Q: The target is a SpoVT-AbrB domain-containing protein from Bacillaceae: MSVVLNKFYDNKKGYFHIPVVWREEFQFEIGEKVGVDVKDGIIIIDKMNERRFTPIIGVKGRLTIPLEIRQELKSHTYQLIAIQETEQFILTPA

The starting design is an 82-residue minibinder: MKLTKKEAEKIFEKVKKRLRKKLDKDPEGLYYIIKFGLYYDEEKDAYVGYIFYQRKDGDVRILKVTIDVKTGKVTLRDALKN

Predicted complex (target, then binder):
Amino acid sequence: MSVVLNKFYDNKKGYFHIPVVWREEFQFEIGEKVGVDVKDGIIIIDKMNERRFTPIIGVKGRLTIPLEIRQELKSHTYQLIAIQETEQFILTPA
Amino acid sequence: MKLTKKEAEKIFEKVKKRLRKKLDKDPEGLYYIIKFGLYYDEEKDAYVGYIFYQRKDGDVRILKVTIDVKTGKVTLRDALKN
């Protein structure tokens, strides 16, 4: 199942907070690394070991988007999607 | 002649409708389909949007839709695949 969440990332801020329910569902724990990548204007966030960047999940589930990705993005506002089958988050332009 | 954003939105909606009709013929059926944004890409001189869909078997696709401002030509690219 996949869910379009009422959660948004603002590329001018450079971070967002991963909702606790979905962090628990995918076992994305505070203090752990998570993989972050960009492809075709979409940010991909999961635990795959080949992702371009591996930022650490901060307090309250904060995830900072790497500056390199921020500079590639052409939209300002992104909507969060959770994909249960692959245990991924996607940020797509809103 | 250049496409306006409103004209591109109409084209984008038609692309979504055609895709929905194609997916409705699929034995696994369509769970849901939604489109996201249109933004202008200066480098490509095109409007870019995304169609997210999931079939009932759980298959998820995100298609990048590019609409050329000069010609109205539509290209589709699967954004989740290499």

How does it sit on the target?

A: It presents a four-stranded sheet. Binder F36, Y50, F52, V60 and I62 cover a largely hydrophobic patch that includes target I42, I81, I83 and I90. Around it, binder Y32 and Q54 hydrogen-bond to target S2, binder D41 and E43 form salt bridges with target K74, and binder R77 pairs with target D40. All structures and binding effects here are computed, not measured.

Q: What does Y31V do in the binder's first strand?

A: It is predicted to be neutral. Y31 only grazes target M1, and valine makes no lasting contact, so little seems to be at stake. The starting design remains the template, the best design so far, on which each trial is built.

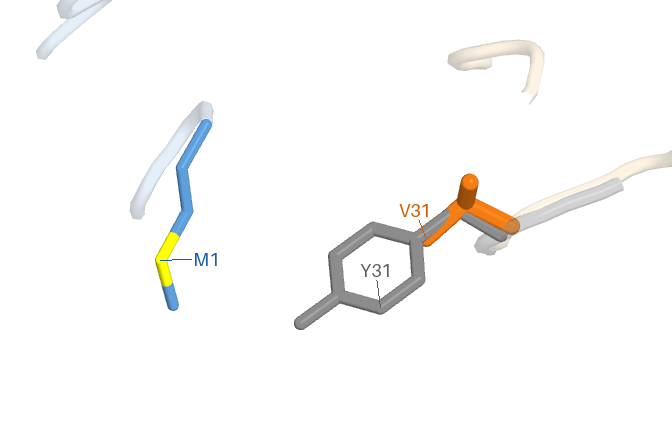
Y31V near target M1, with the old side chain gray, the new one orange and the target blue. In every panel, a dashed line is a polar contact in that particular model; the text follows the consensus of the predictions, so the two can differ.

Q: And Q54D, in the second strand?

A: This variant is predicted to bind better and becomes the template. Aspartate gives up glutamine's hydrogen bond to target E85, but still rests against target M1 and bonds to the backbone and side chain of target S2. A shorter, charged acceptor may suit the target's N-terminus.

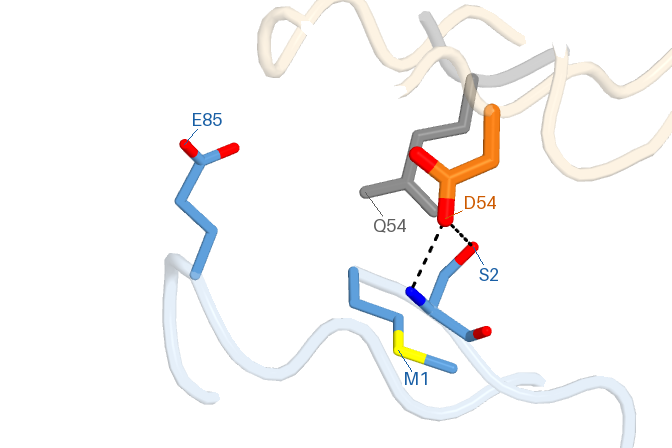
Q54D with target M1, S2 and E85.

Q: How does R77K fare in the fourth strand?

A: No real change is predicted, and the template stays. Either side chain forms a salt bridge with target D40, suggesting that both positive groups serve.

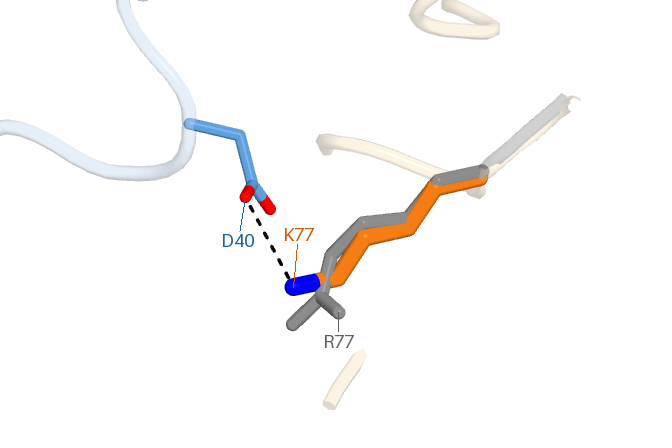
R77K beside target D40.

Q: What about Y32K, in the first strand?

A: The edit is predicted to be beneficial and is kept. Lysine retains the hydrogen bond to the backbone of target S2 but loses the one to its side chain, while binder F52 gains contact with target I90. A flexible residue may let the sheet settle more closely.

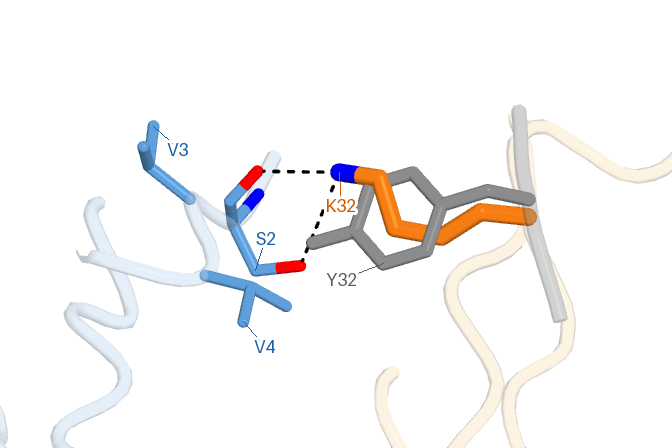
Y32K with target S2, V3 and V4.

Q: What happens with D54M/V60F/K81E?

A: Together they are predicted to be deleterious, and are dropped. M54 touches target S2 but loses aspartate's hydrogen bonds to it and the contact with target M1. F60 meets target I83 as valine does, and the E81 backbone bonds to target K39. The lost hydrogen bonds are a plausible cause, though no edit is isolated.

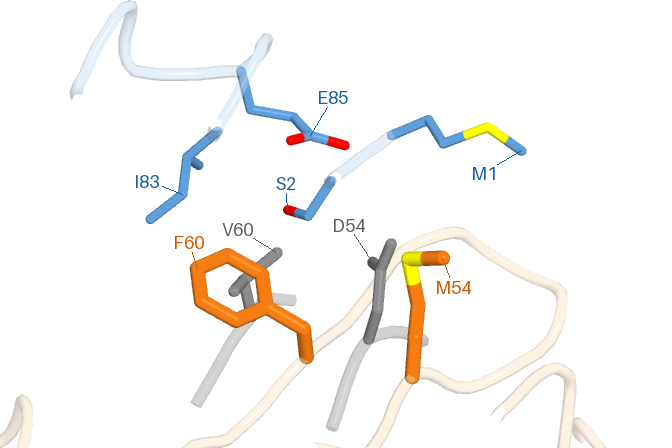
D54M/V60F with target M1, S2, I83 and E85.

Q: And I34W/F36V/A79Y?

A: It is predicted to bind far worse, with no reliable placement on the target, so the template stands. There, binder F36 covers target V4, Q79, I81 and T92, binder I34 brushes target V4, and binder A79 lies against target D40 and I42. Shrinking a central residue while enlarging two others may spoil the fit.

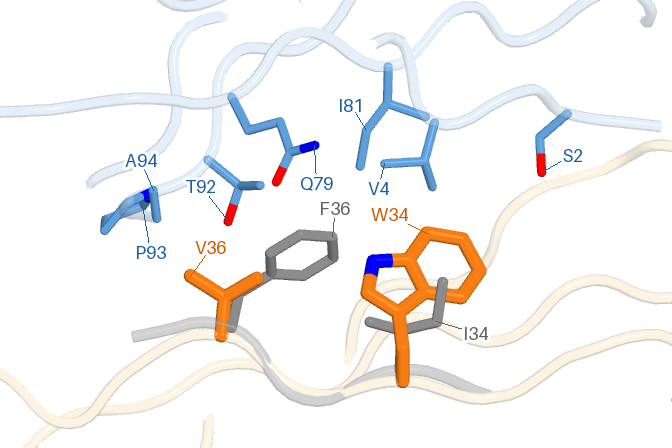
I34W/F36V laid onto the template's pose, with target S2, V4, Q79, I81, T92, P93 and A94.

Q: What comes of D41K/Y50F/A79G?

A: This set is predicted to be strongly deleterious and is discarded. Its pose is uncertain, so any reasons are inferred. D41K puts a like charge opposite target K74, Y50F removes the hydroxyl that can bond to the backbone of target D40, and A79G deletes a methyl beside target I42.

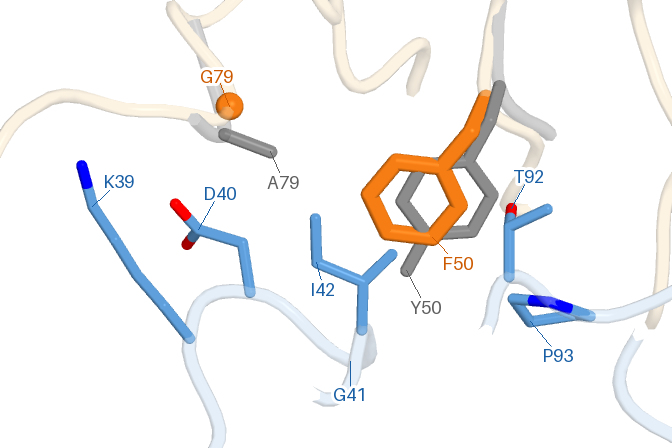
Y50F/A79G laid onto the template's pose, with target K39, D40, G41, I42, T92 and P93.

Q: What does I34V do alone?

A: It is predicted to be beneficial and joins the template. Valine loses isoleucine's faint touch on target V4, so the gain looks indirect. Binder F52 shifts from target S2 to T92, binder D54 packs against S2, and binder G58 forms a backbone-to-backbone hydrogen bond with target M1, although binder F36 leaves target Q79.

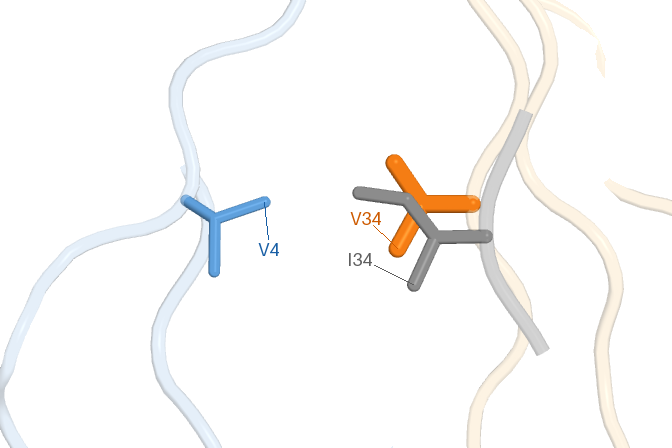
I34V near target V4.

Q: How about D26E/F36P/R55Y?

A: The variant is predicted to bind worse and is set aside. Binder positions 26 and 55 make no stable target contact before or after. P36 meets only target A94, abandoning target V4, I81 and T92. Proline also tends to disrupt strands, making it the likeliest cause, though an unproven one.

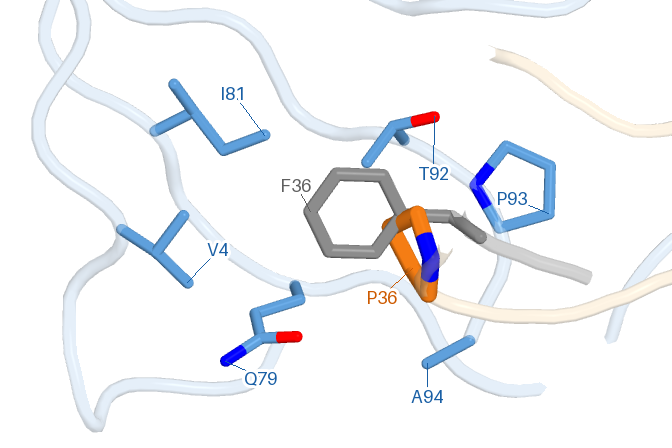
F36P with target V4, Q79, I81, T92, P93 and A94.

Q: And V60E, in the third strand?

A: Binding is predicted to be far worse, with no dependable pose, so valine stays. V60 nestles against target M1, S2 and I83, where burying a carboxylate is probably costly.

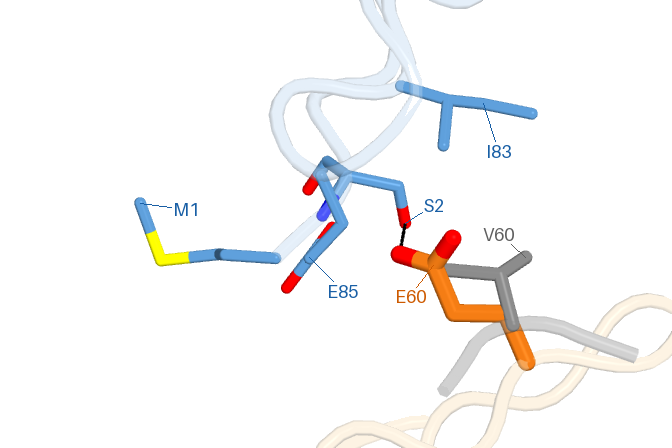
V60E with target M1, S2, I83 and E85.

Q: What does Y50R/K64R/R77Q give?

A: It is predicted to be highly deleterious and is not kept. No trustworthy complex emerges. In the template all three positions contact target D40, and binder Y50 also lies on target I42 and P93. Losing that ring and the R77 salt bridge could both contribute.

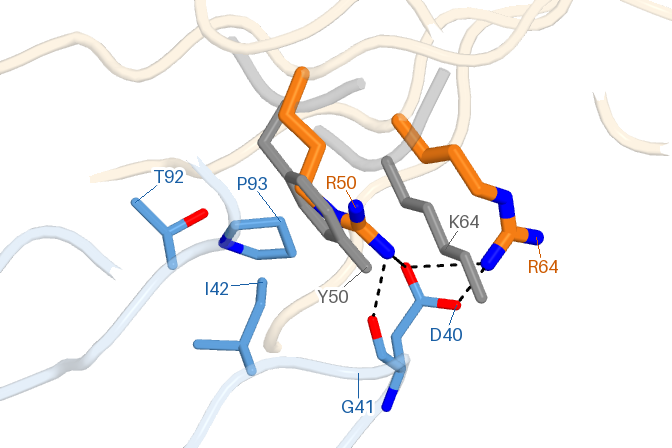
Y50R/K64R with target D40, G41, I42, T92 and P93.

Q: And E43Q/F52V/K64E?

A: This one is predicted to bind much worse, cannot be placed with confidence, and is dropped. E43Q removes a charge paired with target K74, F52V shrinks the side chain covering target I81, I90 and T92, and K64E sets an acid beside target D40. Any of these could be responsible.

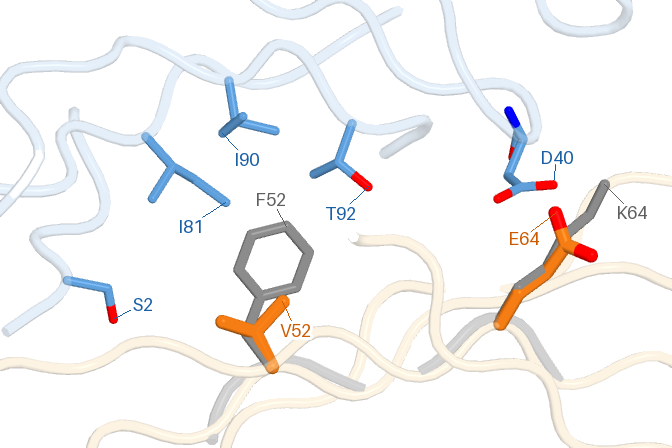
F52V/K64E laid onto the template's pose, with target S2, D40, I81, I90 and T92.

Q: What is the effect of Y50H, in the second strand?

A: It is predicted to be neutral, and the template keeps tyrosine. Histidine preserves both the hydrogen bond to the backbone of target D40 and the packing against target I42 and P93. A ring carrying a donor appears sufficient.

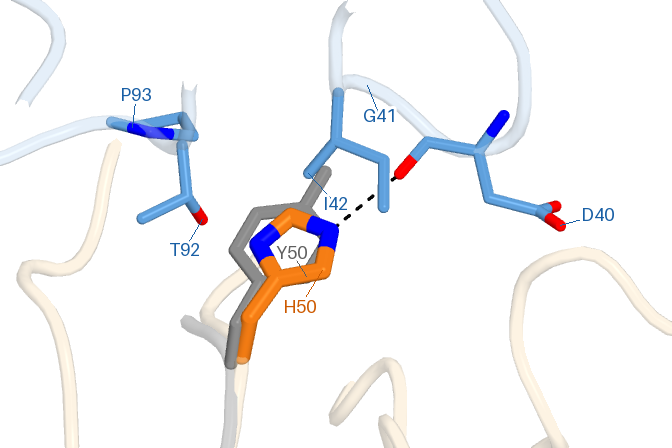
Y50H with target D40, G41, I42, T92 and P93.

Q: How does K32E turn out?

A: The charge reversal is predicted to be strongly deleterious, so lysine remains. Glutamate loses the hydrogen bond to the backbone of target S2 and finds no lasting replacement. Tyrosine and lysine can both donate a hydrogen bond, whereas a carboxylate cannot, which may explain the loss.

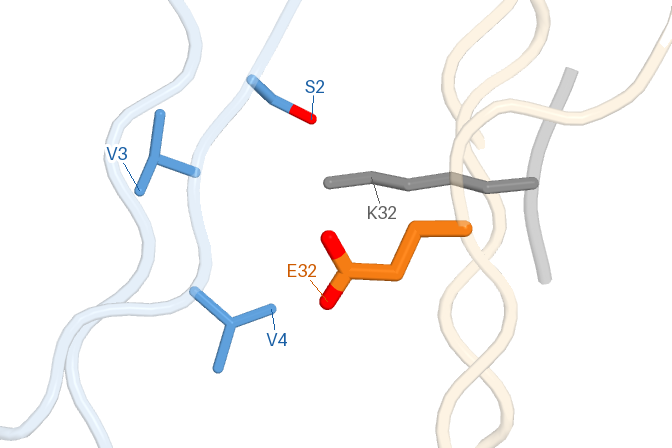
K32E with target S2, V3 and V4.

Q: What about F36M/F52L/D57N?

A: The combination is predicted to bind better and becomes the template. M36 keeps target I81 and T92 and trades target V4 for Q79. L52 keeps target I81 and trades target I90 and T92 for S2. Loop position 57 stays out of steady contact. Binder K32 gains a bond to the side chain of target S2, binder G37 pairs backbones with target P93, and binder Y50 reaches target T92. Slimmer hydrophobic residues may allow a closer approach, but no single edit can be credited.

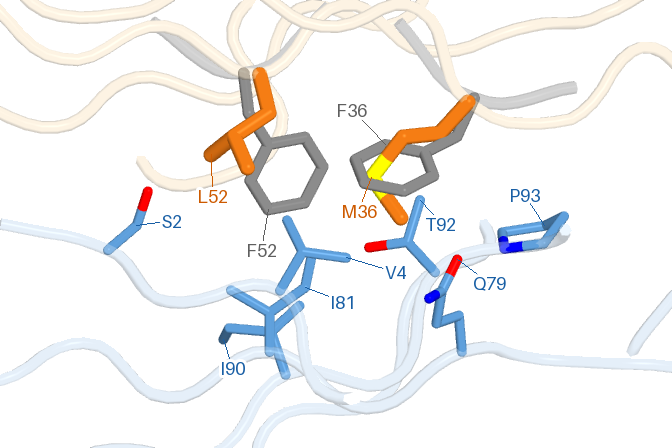
F36M/F52L with target S2, V4, Q79, I81, I90, T92 and P93.

Q: And D54W?

A: It is predicted to bind far worse, and aspartate is retained. Tryptophan reaches target V4 and still bonds to the backbone of target S2, but loses the bond to that serine's side chain and the contact with target M1. Binder K32 and L52 also lose their hold on S2, suggesting that the bulky ring crowds them out.

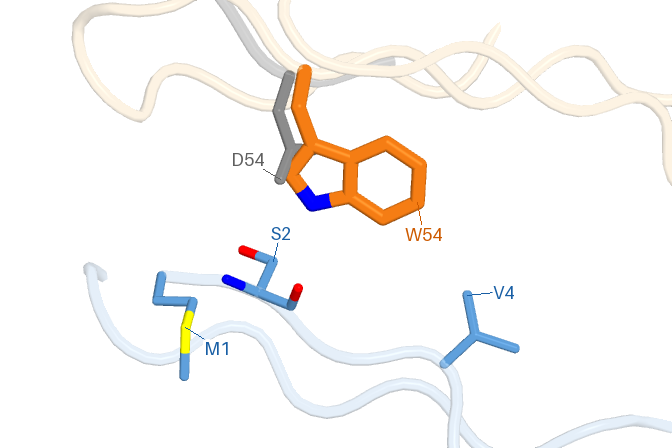
D54W with target M1, S2 and V4.

Q: What does R77K do on this template?

A: Again it is predicted to be neutral, and arginine stays. Lysine keeps both the packing and the salt bridge with target D40.

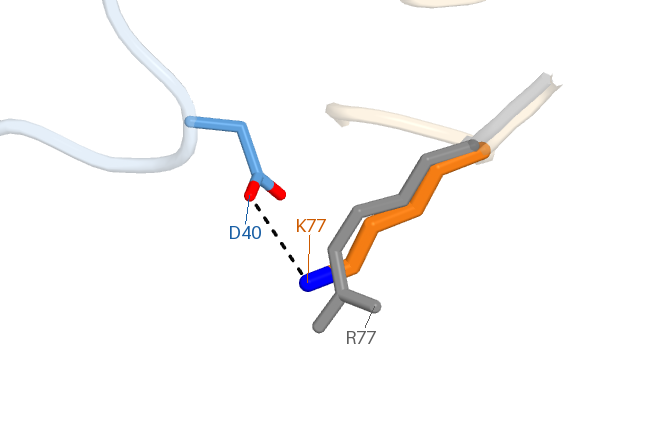
R77K beside target D40.

Q: Which design comes out best overall?

A: The one carrying Y32K/I34V/F36M/F52L/Q54D/D57N, which has a confidently modelled interface and is predicted to bind far better than the start: MKLTKKEAEKIFEKVKKRLRKKLDKDPEGLYKIVKMGLYYDEEKDAYVGYILYDRKNGDVRILKVTIDVKTGKVTLRDALKN

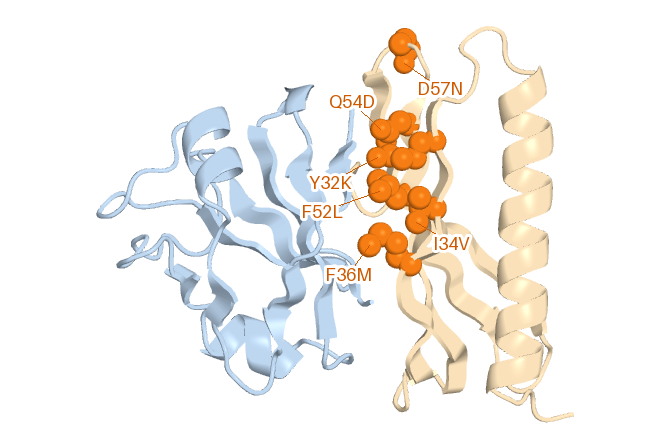
The whole final complex, with the target pale blue, the binder pale orange and side chains that differ from the start as orange spheres.

Q: What does this target want from a binder?

A: Over the target's isoleucine-rich patch, the predictions favor moderately sized hydrophobic residues, namely binder M36, L52, V60 and I62, with a small valine at 34. At target S2, they favor a donor such as lysine at binder position 32 and a compact acceptor such as aspartate at 54. Near target D40, binder position 50 accepts tyrosine or histidine, and 77 accepts arginine or lysine. The best design also keeps acids at 41 and 43 facing target K74, though these are changed only in combinations.

The clearest things to avoid are glutamate at binder position 32 or 60 and tryptophan at 54. Less certainly, since the edits come in groups, the predictions disfavor proline or valine at 36, valine at 52, and like charges opposite target D40 or K74.